# Reading a nanobody interface on a DeoR family regulator

A phenylalanine sits in a loop of the target, just beyond a short strand and near a helix that carries both charged and oily side chains. What should a binder offer such a surface? The target is a DeoR family transcriptional regulator from Oscillospiraceae, possibly a single domain of it, and the binder is a nanobody.

Target sequence: MGPSERRQAIWEYLCSARFDTTKHLADRFGVCERTIRSDLLALACTYPIETSFGPYGGIRVSNWYHPK

Starting nanobody: QVQLVESGGGSVQAGGSLRLSCAASGNISSFYEMGWFRQGPGKEREGVASIYISSGTTYYTDSVKGRFTISQDNAKNTIYLQMNSLKPEDTAMYFCAGNDESNRFATDIDDIAYWGRGTQVTVSS

The predicted pose of the binder on its target:
């Protein structure tokens, strides 16, 4: 799976799941966490992705955003 | 490059209050997120509170909600943790942490870019 195809798959998954961690995403997509962080940086240029290292932290799709 | 230095730790009786400070050697507006972690005796380090520097939005772990308040003073390049109604279980080494924009997706504790050395908080019954 190429990077563009993987990034699209990550975004589609996040739209359904609404929340995940970089560790869980890495396991799900079969890549290291560093690759997931790179993918998320690229996706965040286009899509409303929120992140936190704090309590209950992880990767979230903004509450207002719901694809059809 | 940027150094984080905690202060304000100490010993206090249960029900007491303390205010922790974390001063940055650089401009905290360069951070995406800053926060506080703690590690109690024999426990893993855990997140306590965090703040998004640009928006001021805050998050807290359930055990401290209503008792602890994270805040920022950009003019002093400092974040604070006001700790009220302290309990013996709050006894821990408290660490300041932060990620800049390029590291904002490094959310695992081992990958956070900037850490302070910690300040001890001890709450006696």
């Amino acid at each position: 799976m190429g990077p563009s195809e993987r990034r699209q798959a990550i975004w589609e998954y996040l739209c359904s799941a609404r929340f995940d961690t970089t560790k869980h995403l890495a396991d799900r997509f079969g890549v290291c966490e560093r690759t997931i962080r790179s993918d998320l940086l690229a996706l965040a240029c286009t899509y409303p992705i929120e992140t936190s290292f704090g309590p209950y932290g992880g990767i979230r799709v903004s509450n207002w955003y719901h694809p059809k | 490059q940027v150094q984080l230095v905690e202060s304000g730790g100490g010993s206090v009786q249960a029900g007491g209050s303390l205010r922790l400070s974390c001063a940055a050697s650089g401009n905290i507006s360069s951070f995406y997120e800053m926060g506080w972690f703690r590690q109690g005796p024999g426990k893993e380090r855990e997140g306590v509170a965090s703040i998004y520097i640009s928006s001021g939005t805050t998050y807290y772990t359930d055990s401290v909600k209503g008792r602890f308040t994270i805040s920022q003073d950009n003019a002093k390049n400092t974040i604070y943790l006001q700790m009220n109604s302290l309990k013996p279980e709050d006894t821990a080494m408290y660490f300041c942490a932060g990620n800049d924009e390029s590291n904002r997706f490094a959310t695992d504790i081992d990958d956070i870019a900037y850490w302070g050395r910690g300040t001890q908080v001890t709450v006696s019954s």

Every structure and outcome here is an in silico prediction, not a measurement. Numbering runs sequentially along each chain rather than following an antibody scheme.

The phenylalanine is target F53, initially surrounded by binder E33, F37, N99, T107 and I112. Binder F105 lies against the target helix bearing R37, and framework residues T61 and D62 meet target P55 and Y56. Both chains have an E33, so watch which is meant. Each round applies replacements to the parent sequence, the best design up to that point.

## Round 1

What happens with Y52->Q/F105->L, in CDR2 and CDR3? Predicted binding is essentially unchanged, and the parent sequence stays.

Binder Q52 keeps the tyrosine's hydrogen bond to the target T51 backbone but not its packing. Binder L105 still meets target R37, L40 and L41, giving up A44, I49, T51 and I59. New contacts from binder Y59 and T107 may compensate, or a smaller hydrophobic side chain may suffice here.

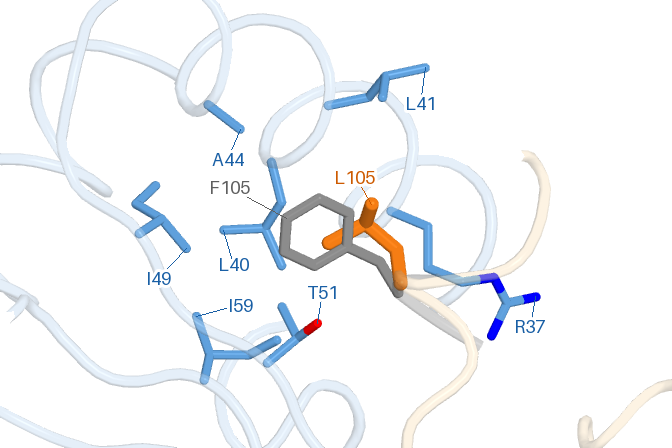
F105->L beside target R37, L40, L41 and I59, with the old side chain gray, the new one orange and target residues blue. Dashes in these pictures mark polar contacts in a single prediction; the text counts only contacts that most of the models share.

## Round 2

How does Y59->M/D108->E fare? Predicted binding is improved, and this becomes the parent sequence.

In CDR2, binder Y59 only grazed target P55, whereas the flexible methionine settles against target S52. In CDR3, E108 gains a hydrogen bond to the target K23 backbone, although it remains near the like charge of target E33. Either new contact could account for the gain.

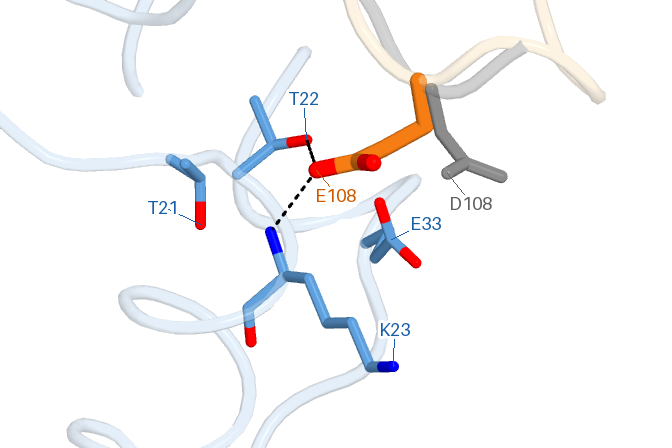
D108->E with target T21, T22, K23 and E33.

## Round 3

What about G98->I/D111->S, both in CDR3? The pair underperforms badly in silico, and the complex cannot be modelled reliably.

Binder G98 lay at the edge of target F53, where a branched side chain may not fit. Binder D111 formed a salt bridge with target R37, which neutral serine cannot reproduce. Without a trustworthy structure, both explanations remain guesses.

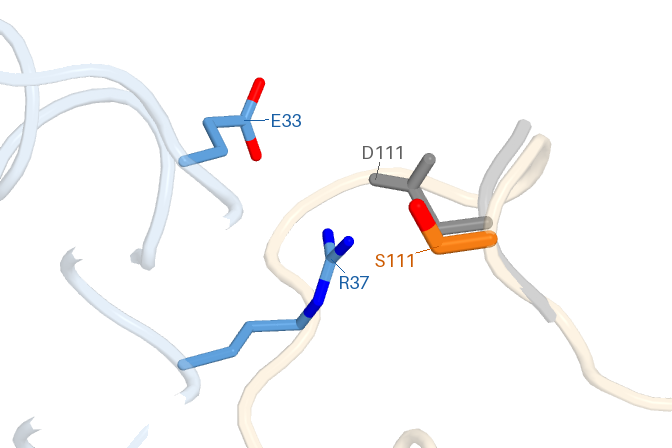
D111->S near target E33 and R37, with the variant laid onto the parent's pose.

## Round 4

Does shortening two binder acids, E33->D/E108->D, matter? Predicted binding is sharply reduced, with no dependable binding mode.

Binder E33, in CDR1, hydrogen bonds to target S52 and the backbone of F53 and G54, while E108 reaches the target K23 backbone. Aspartate keeps the charge but is one carbon shorter, so the geometry of these bonds may be what suffers.

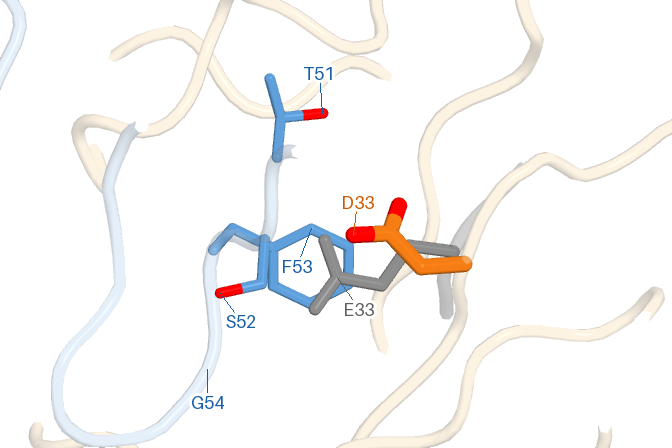
E33->D in the binder, beside target T51, S52, F53 and G54.

## Round 5

Where does R104->E/A106->F in CDR3 lead? It underperforms by a wide margin in silico and yields no credible pose.

Binder R104 hydrogen bonded to the target I49 backbone, and glutamate lacks arginine's side-chain donors. Binder A106 sat just within reach of target R37 and F53, so a phenyl ring there might crowd the interface.

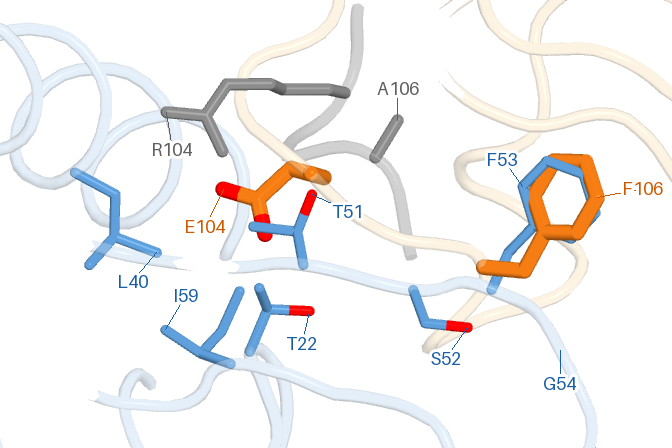
R104->E/A106->F laid onto the parent's pose, with target residues including L40, T51, F53 and I59.

## Round 6

And if an acid and an amide trade places in CDR3, as N103->D/D111->N? The variant outperforms the parent sequence in silico and takes its place.

Binder position 103 has no stable target contact before or after. N111 gives up the salt bridge to target R37, but also removes a negative charge from beside target E33. Relief of that repulsion is a plausible reason, though binder A97 also gains packing on target F53, and R104 another hydrogen bond to T51.

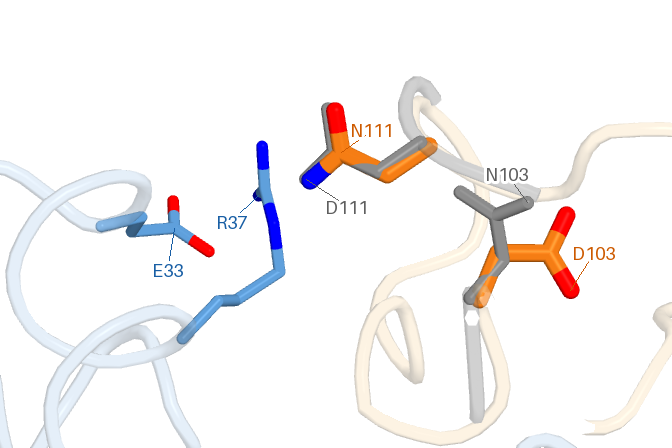
N103->D/D111->N with target E33 and R37.

## Round 7

What follows from Y52->L/E108->D? Predicted binding is reduced, so the parent sequence is kept.

Binder L52 has no hydroxyl to bond with the target T51 backbone and only brushes that residue. In this parent, E108 hydrogen bonds to target T22 and the K23 backbone. D108 loses those bonds yet stays near target E33, apparently keeping the cost of the charge without its benefit.

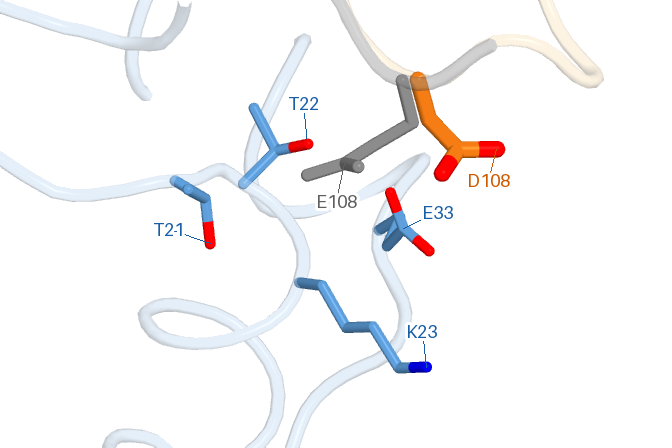
E108->D beside target T21, T22, K23 and E33.

## Round 8

How does Y52->L/S54->A/E101->L/R104->I compare? Predicted binding is improved, and all four replacements pass into the parent sequence.

Binder I104 loses arginine's side-chain hydrogen bonds to the target strand, but keeps the backbone bond to T51 and packs against it. Nearby, binder Y32 gains packing on target T51, F105 on I49, and D103 forms a salt bridge with R37. Binder positions 54 and 101 make no lasting contact, and L52 again gives up the tyrosine's bond.

Closer packing along the strand may explain the gain, though no single replacement can be credited. Since L52 is tolerated here, suspicion for round 7 shifts toward D108.

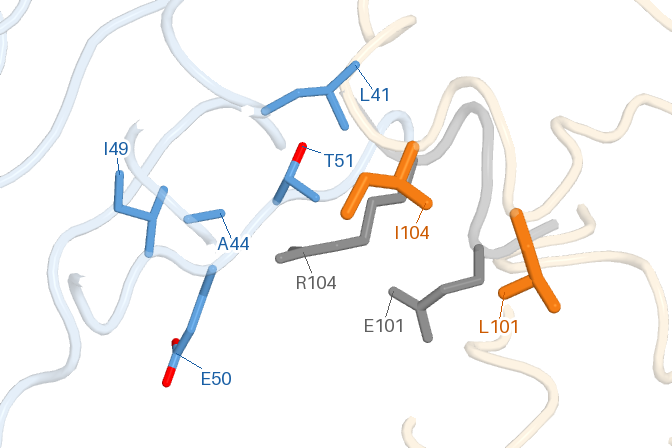
R104->I/E101->L with target L41, A44, I49, E50 and T51.

## Round 9

What do we get from E33->I/D103->Q/I104->Q/A106->F? A steep drop in predicted binding, and no pose that can be trusted.

Isoleucine cannot make binder E33's side-chain hydrogen bonds to the target loop, and Q103 has no charge to pair with target R37. Q104 puts a polar group where isoleucine packed on target T51, while F106 adds bulk near R37 and F53. Any of these could be responsible.

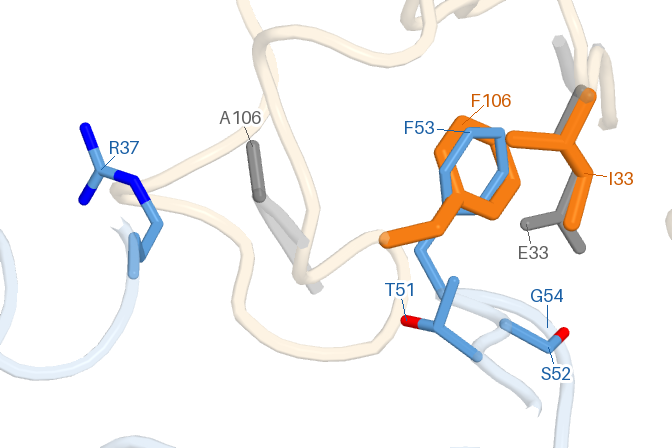
The binder's E33->I/A106->F laid onto the parent's pose, with target R37 and T51 through G54.

## Round 10

How about rearranging acids and amides with L52->N/D103->N/E108->D/N111->D? This set underperforms heavily in silico.

Binder N52 finds no stable partner, N103 loses the salt bridge to target R37, and D108 loses the bond to the K23 backbone. Binder N111 has by now been hydrogen bonding to both target E33 and R37. D111 pairs with the arginine but faces the glutamate's like charge, so the relocated salt bridge seems insufficient compensation.

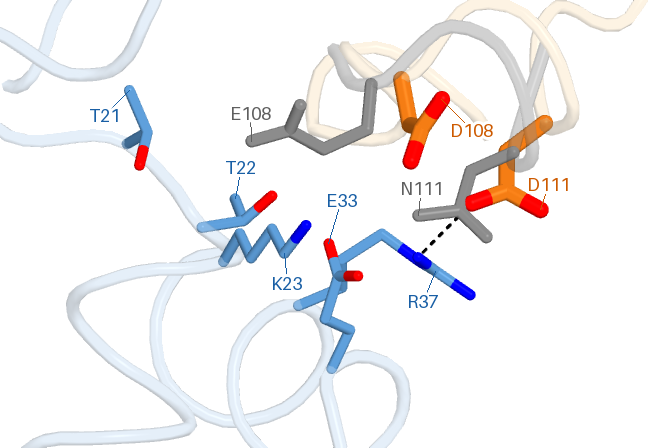
E108->D/N111->D among target T21, T22, K23, E33 and R37.

## Round 11

What is the effect of E33->N/A106->E in the binder? Predicted binding is greatly reduced, and the placement of the nanobody becomes uncertain.

Asparagine can hydrogen bond, but it is shorter than glutamate and neutral, and may not satisfy target S52 and the adjoining backbone. Binder E106 might in principle pair with target R37, yet it also brings a larger, charged group toward F53.

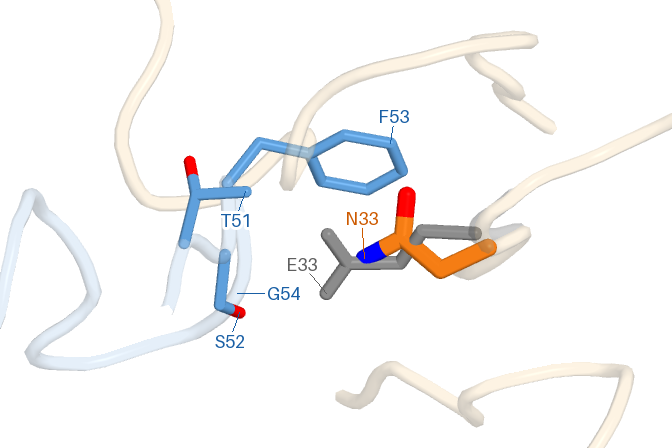
The binder's E33->N laid onto the parent's pose, beside target T51, S52, F53 and G54.

## Round 12

What does E33->D/E108->D do in the current parent sequence? As in round 4, it strongly underperforms in silico, but now there is a structure to inspect.

Binder D33 keeps its contacts with target F53 and loses those with S52 and G54. D108 does reach target T22 and the K23 backbone, so aspartate is not always too short there. That points toward position 33, although binder N111 also loses its hold on target R37.

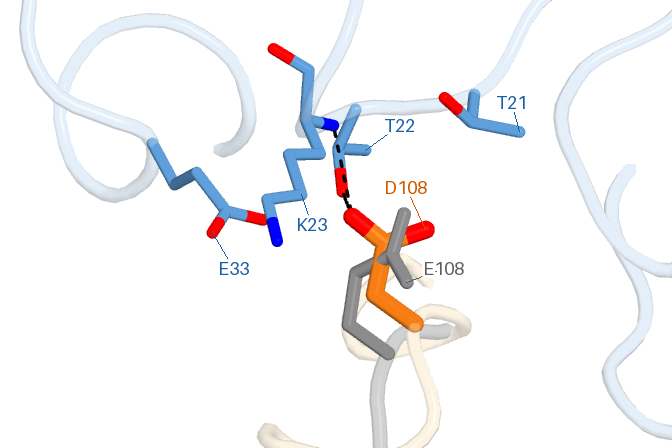
E108->D with target T21, T22, K23 and E33.

## Round 13

What if two starting residues return, through M59->Y/N111->D? Predicted binding is reduced by a large margin.

Binder Y59 packs on target S52, as methionine did. The clearer change is at 111, where hydrogen bonds to target E33 and R37 give way to a salt bridge with R37 and a like charge beside E33. An amide both donates and accepts hydrogen bonds, so it probably suits these oppositely charged neighbours better, though the tyrosine may share the blame.

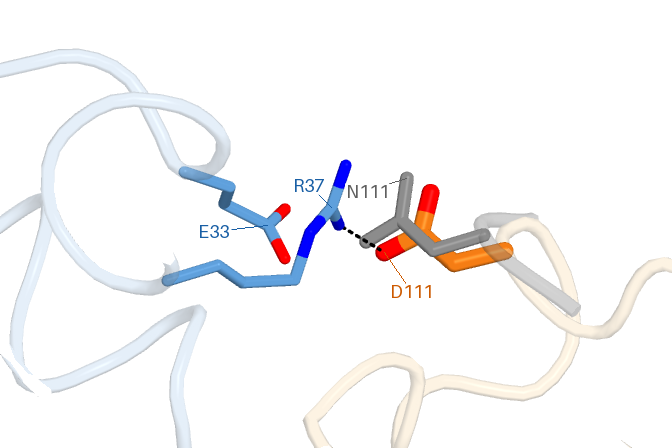
N111->D beside target E33 and R37.

## Round 14

How does the helix-facing part of CDR3 respond to D103->E/F105->R? The variant falls far behind in silico, without a reliable complex.

Binder F105 covered a largely hydrophobic patch including target L40, L41, I49 and I59. Arginine would bring a positive charge there, next to target R37. E103 keeps its charge, but its extra length may disturb the salt bridge with R37.

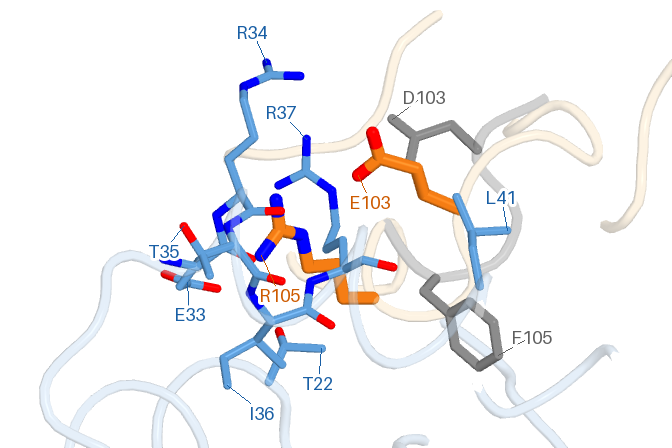
D103->E/F105->R laid onto the parent's pose, with target residues including E33, R34, R37 and L41.

## Round 15

What comes of G35->S/F105->H? Predicted binding is much reduced, and no convincing pose emerges.

Histidine keeps a ring at binder position 105, but a smaller, polar one that probably suits the target's leucines poorly. Binder G35, in CDR1, lies at the fringe of target F53, where even a serine could be crowded.

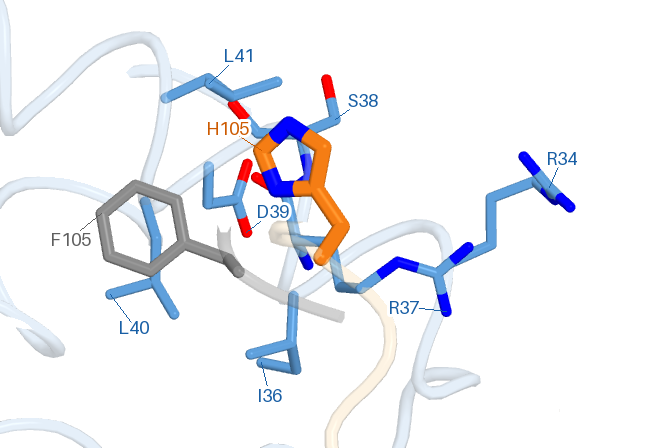
F105->H laid onto the parent's pose, with target residues including R37, L40 and L41.

## Round 16

Do the small CDR3 replacements S102->G/A106->S register? They do, underperforming severely in silico.

Binder G102 loses a marginal contact with target L41, and S106 skims R37 and F53 as alanine did. These direct contacts explain little. However, binder D103 loses its salt bridge and N111 its hydrogen bond to target R37, suggesting a change in the loop's shape or flexibility.

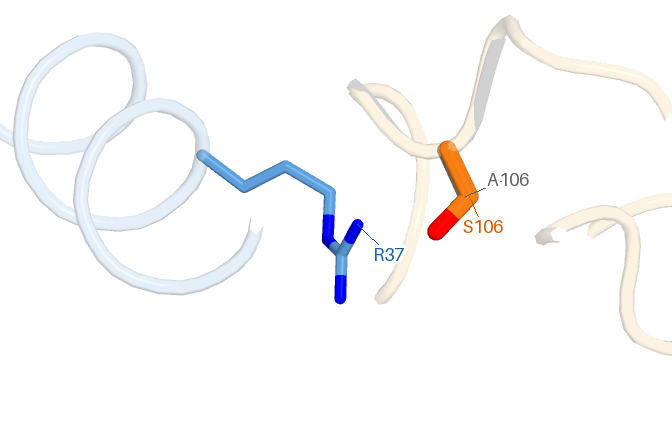
A106->S beside target R37.

## Round 17

What happens under E33->Y/G98->A/I104->V/F105->M? Predicted binding drops steeply, leaving no well-defined complex.

Binder Y33 puts a bulky ring in place of the carboxylate that bonded to the target loop, and A98 adds a methyl near target F53. V104 and M105 stay hydrophobic but may cover target T51 and the helix less well. Their separate effects cannot be read from this variant.

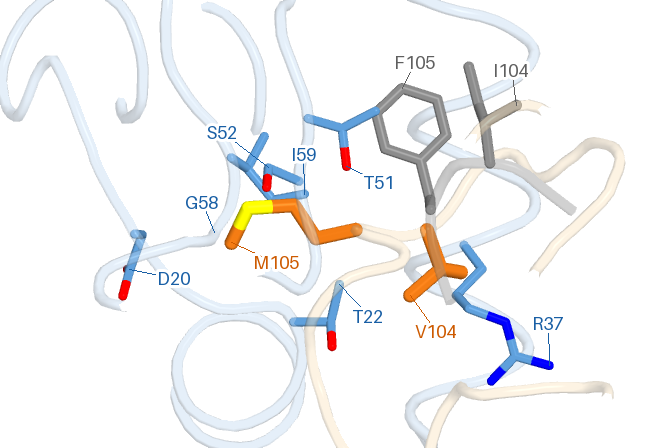
I104->V/F105->M laid onto the parent's pose, with target residues including R37, T51, S52 and I59.

## Round 18

What does Y32->N/D103->Q bring? Predicted binding is greatly reduced, and the parent sequence stands.

Binder Y32, in CDR1, packed on target T51 and hydrogen bonded to its backbone, while D103 paired with R37. Neither amide holds a stable contact. Binder I104 and F105 also lose some packing, as though the interface loosens along the target strand.

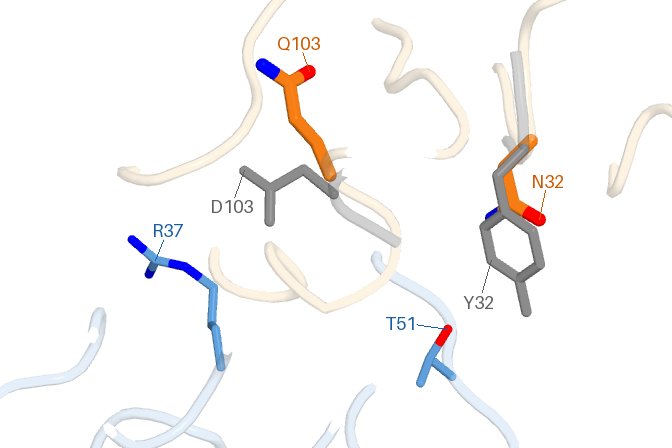
Y32->N/D103->Q with target R37 and T51.

## What this target wants

The best design comes from round 8 and carries Y52->L/S54->A/Y59->M/E101->L/N103->D/R104->I/D108->E/D111->N. It far outperforms the starting nanobody in silico, and its interface is predicted with confidence.

Final nanobody: QVQLVESGGGSVQAGGSLRLSCAASGNISSFYEMGWFRQGPGKEREGVASILIASGTTMYTDSVKGRFTISQDNAKNTIYLQMNSLKPEDTAMYFCAGNDLSDIFATEIDNIAYWGRGTQVTVSS

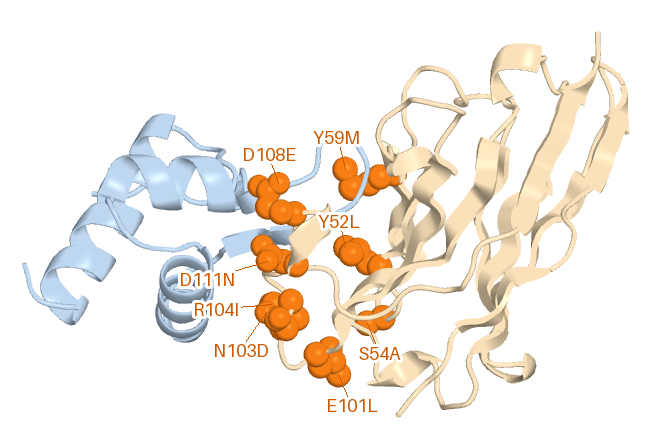
The whole final complex, with the target pale blue, the binder pale orange and side chains that differ from the start as orange spheres.

Replacements always came in groups, so the preferences at individual positions are inferences. Around the target's F53 loop, the predictions favor glutamate at binder position 33, supported by packing from F37, N99, T107 and I112. Binder M59 meets target S52, and framework T61 and D62 hold P55 and Y56.

Along the target strand and helix, they favor binder Y32 and I104 against T51, and a hydrophobic side chain at 105. Phenylalanine covers that patch broadly, and leucine was tolerated in an early pairing. Among the polar contacts, they favor binder D103 for target R37, neutral N111 between target E33 and R37, and E108 for the K23 backbone.

The predictions argue against replacing binder E33, putting a polar or charged side chain at 105, returning an acid to 111, or enlarging G35, G98 and A106 beside target F53.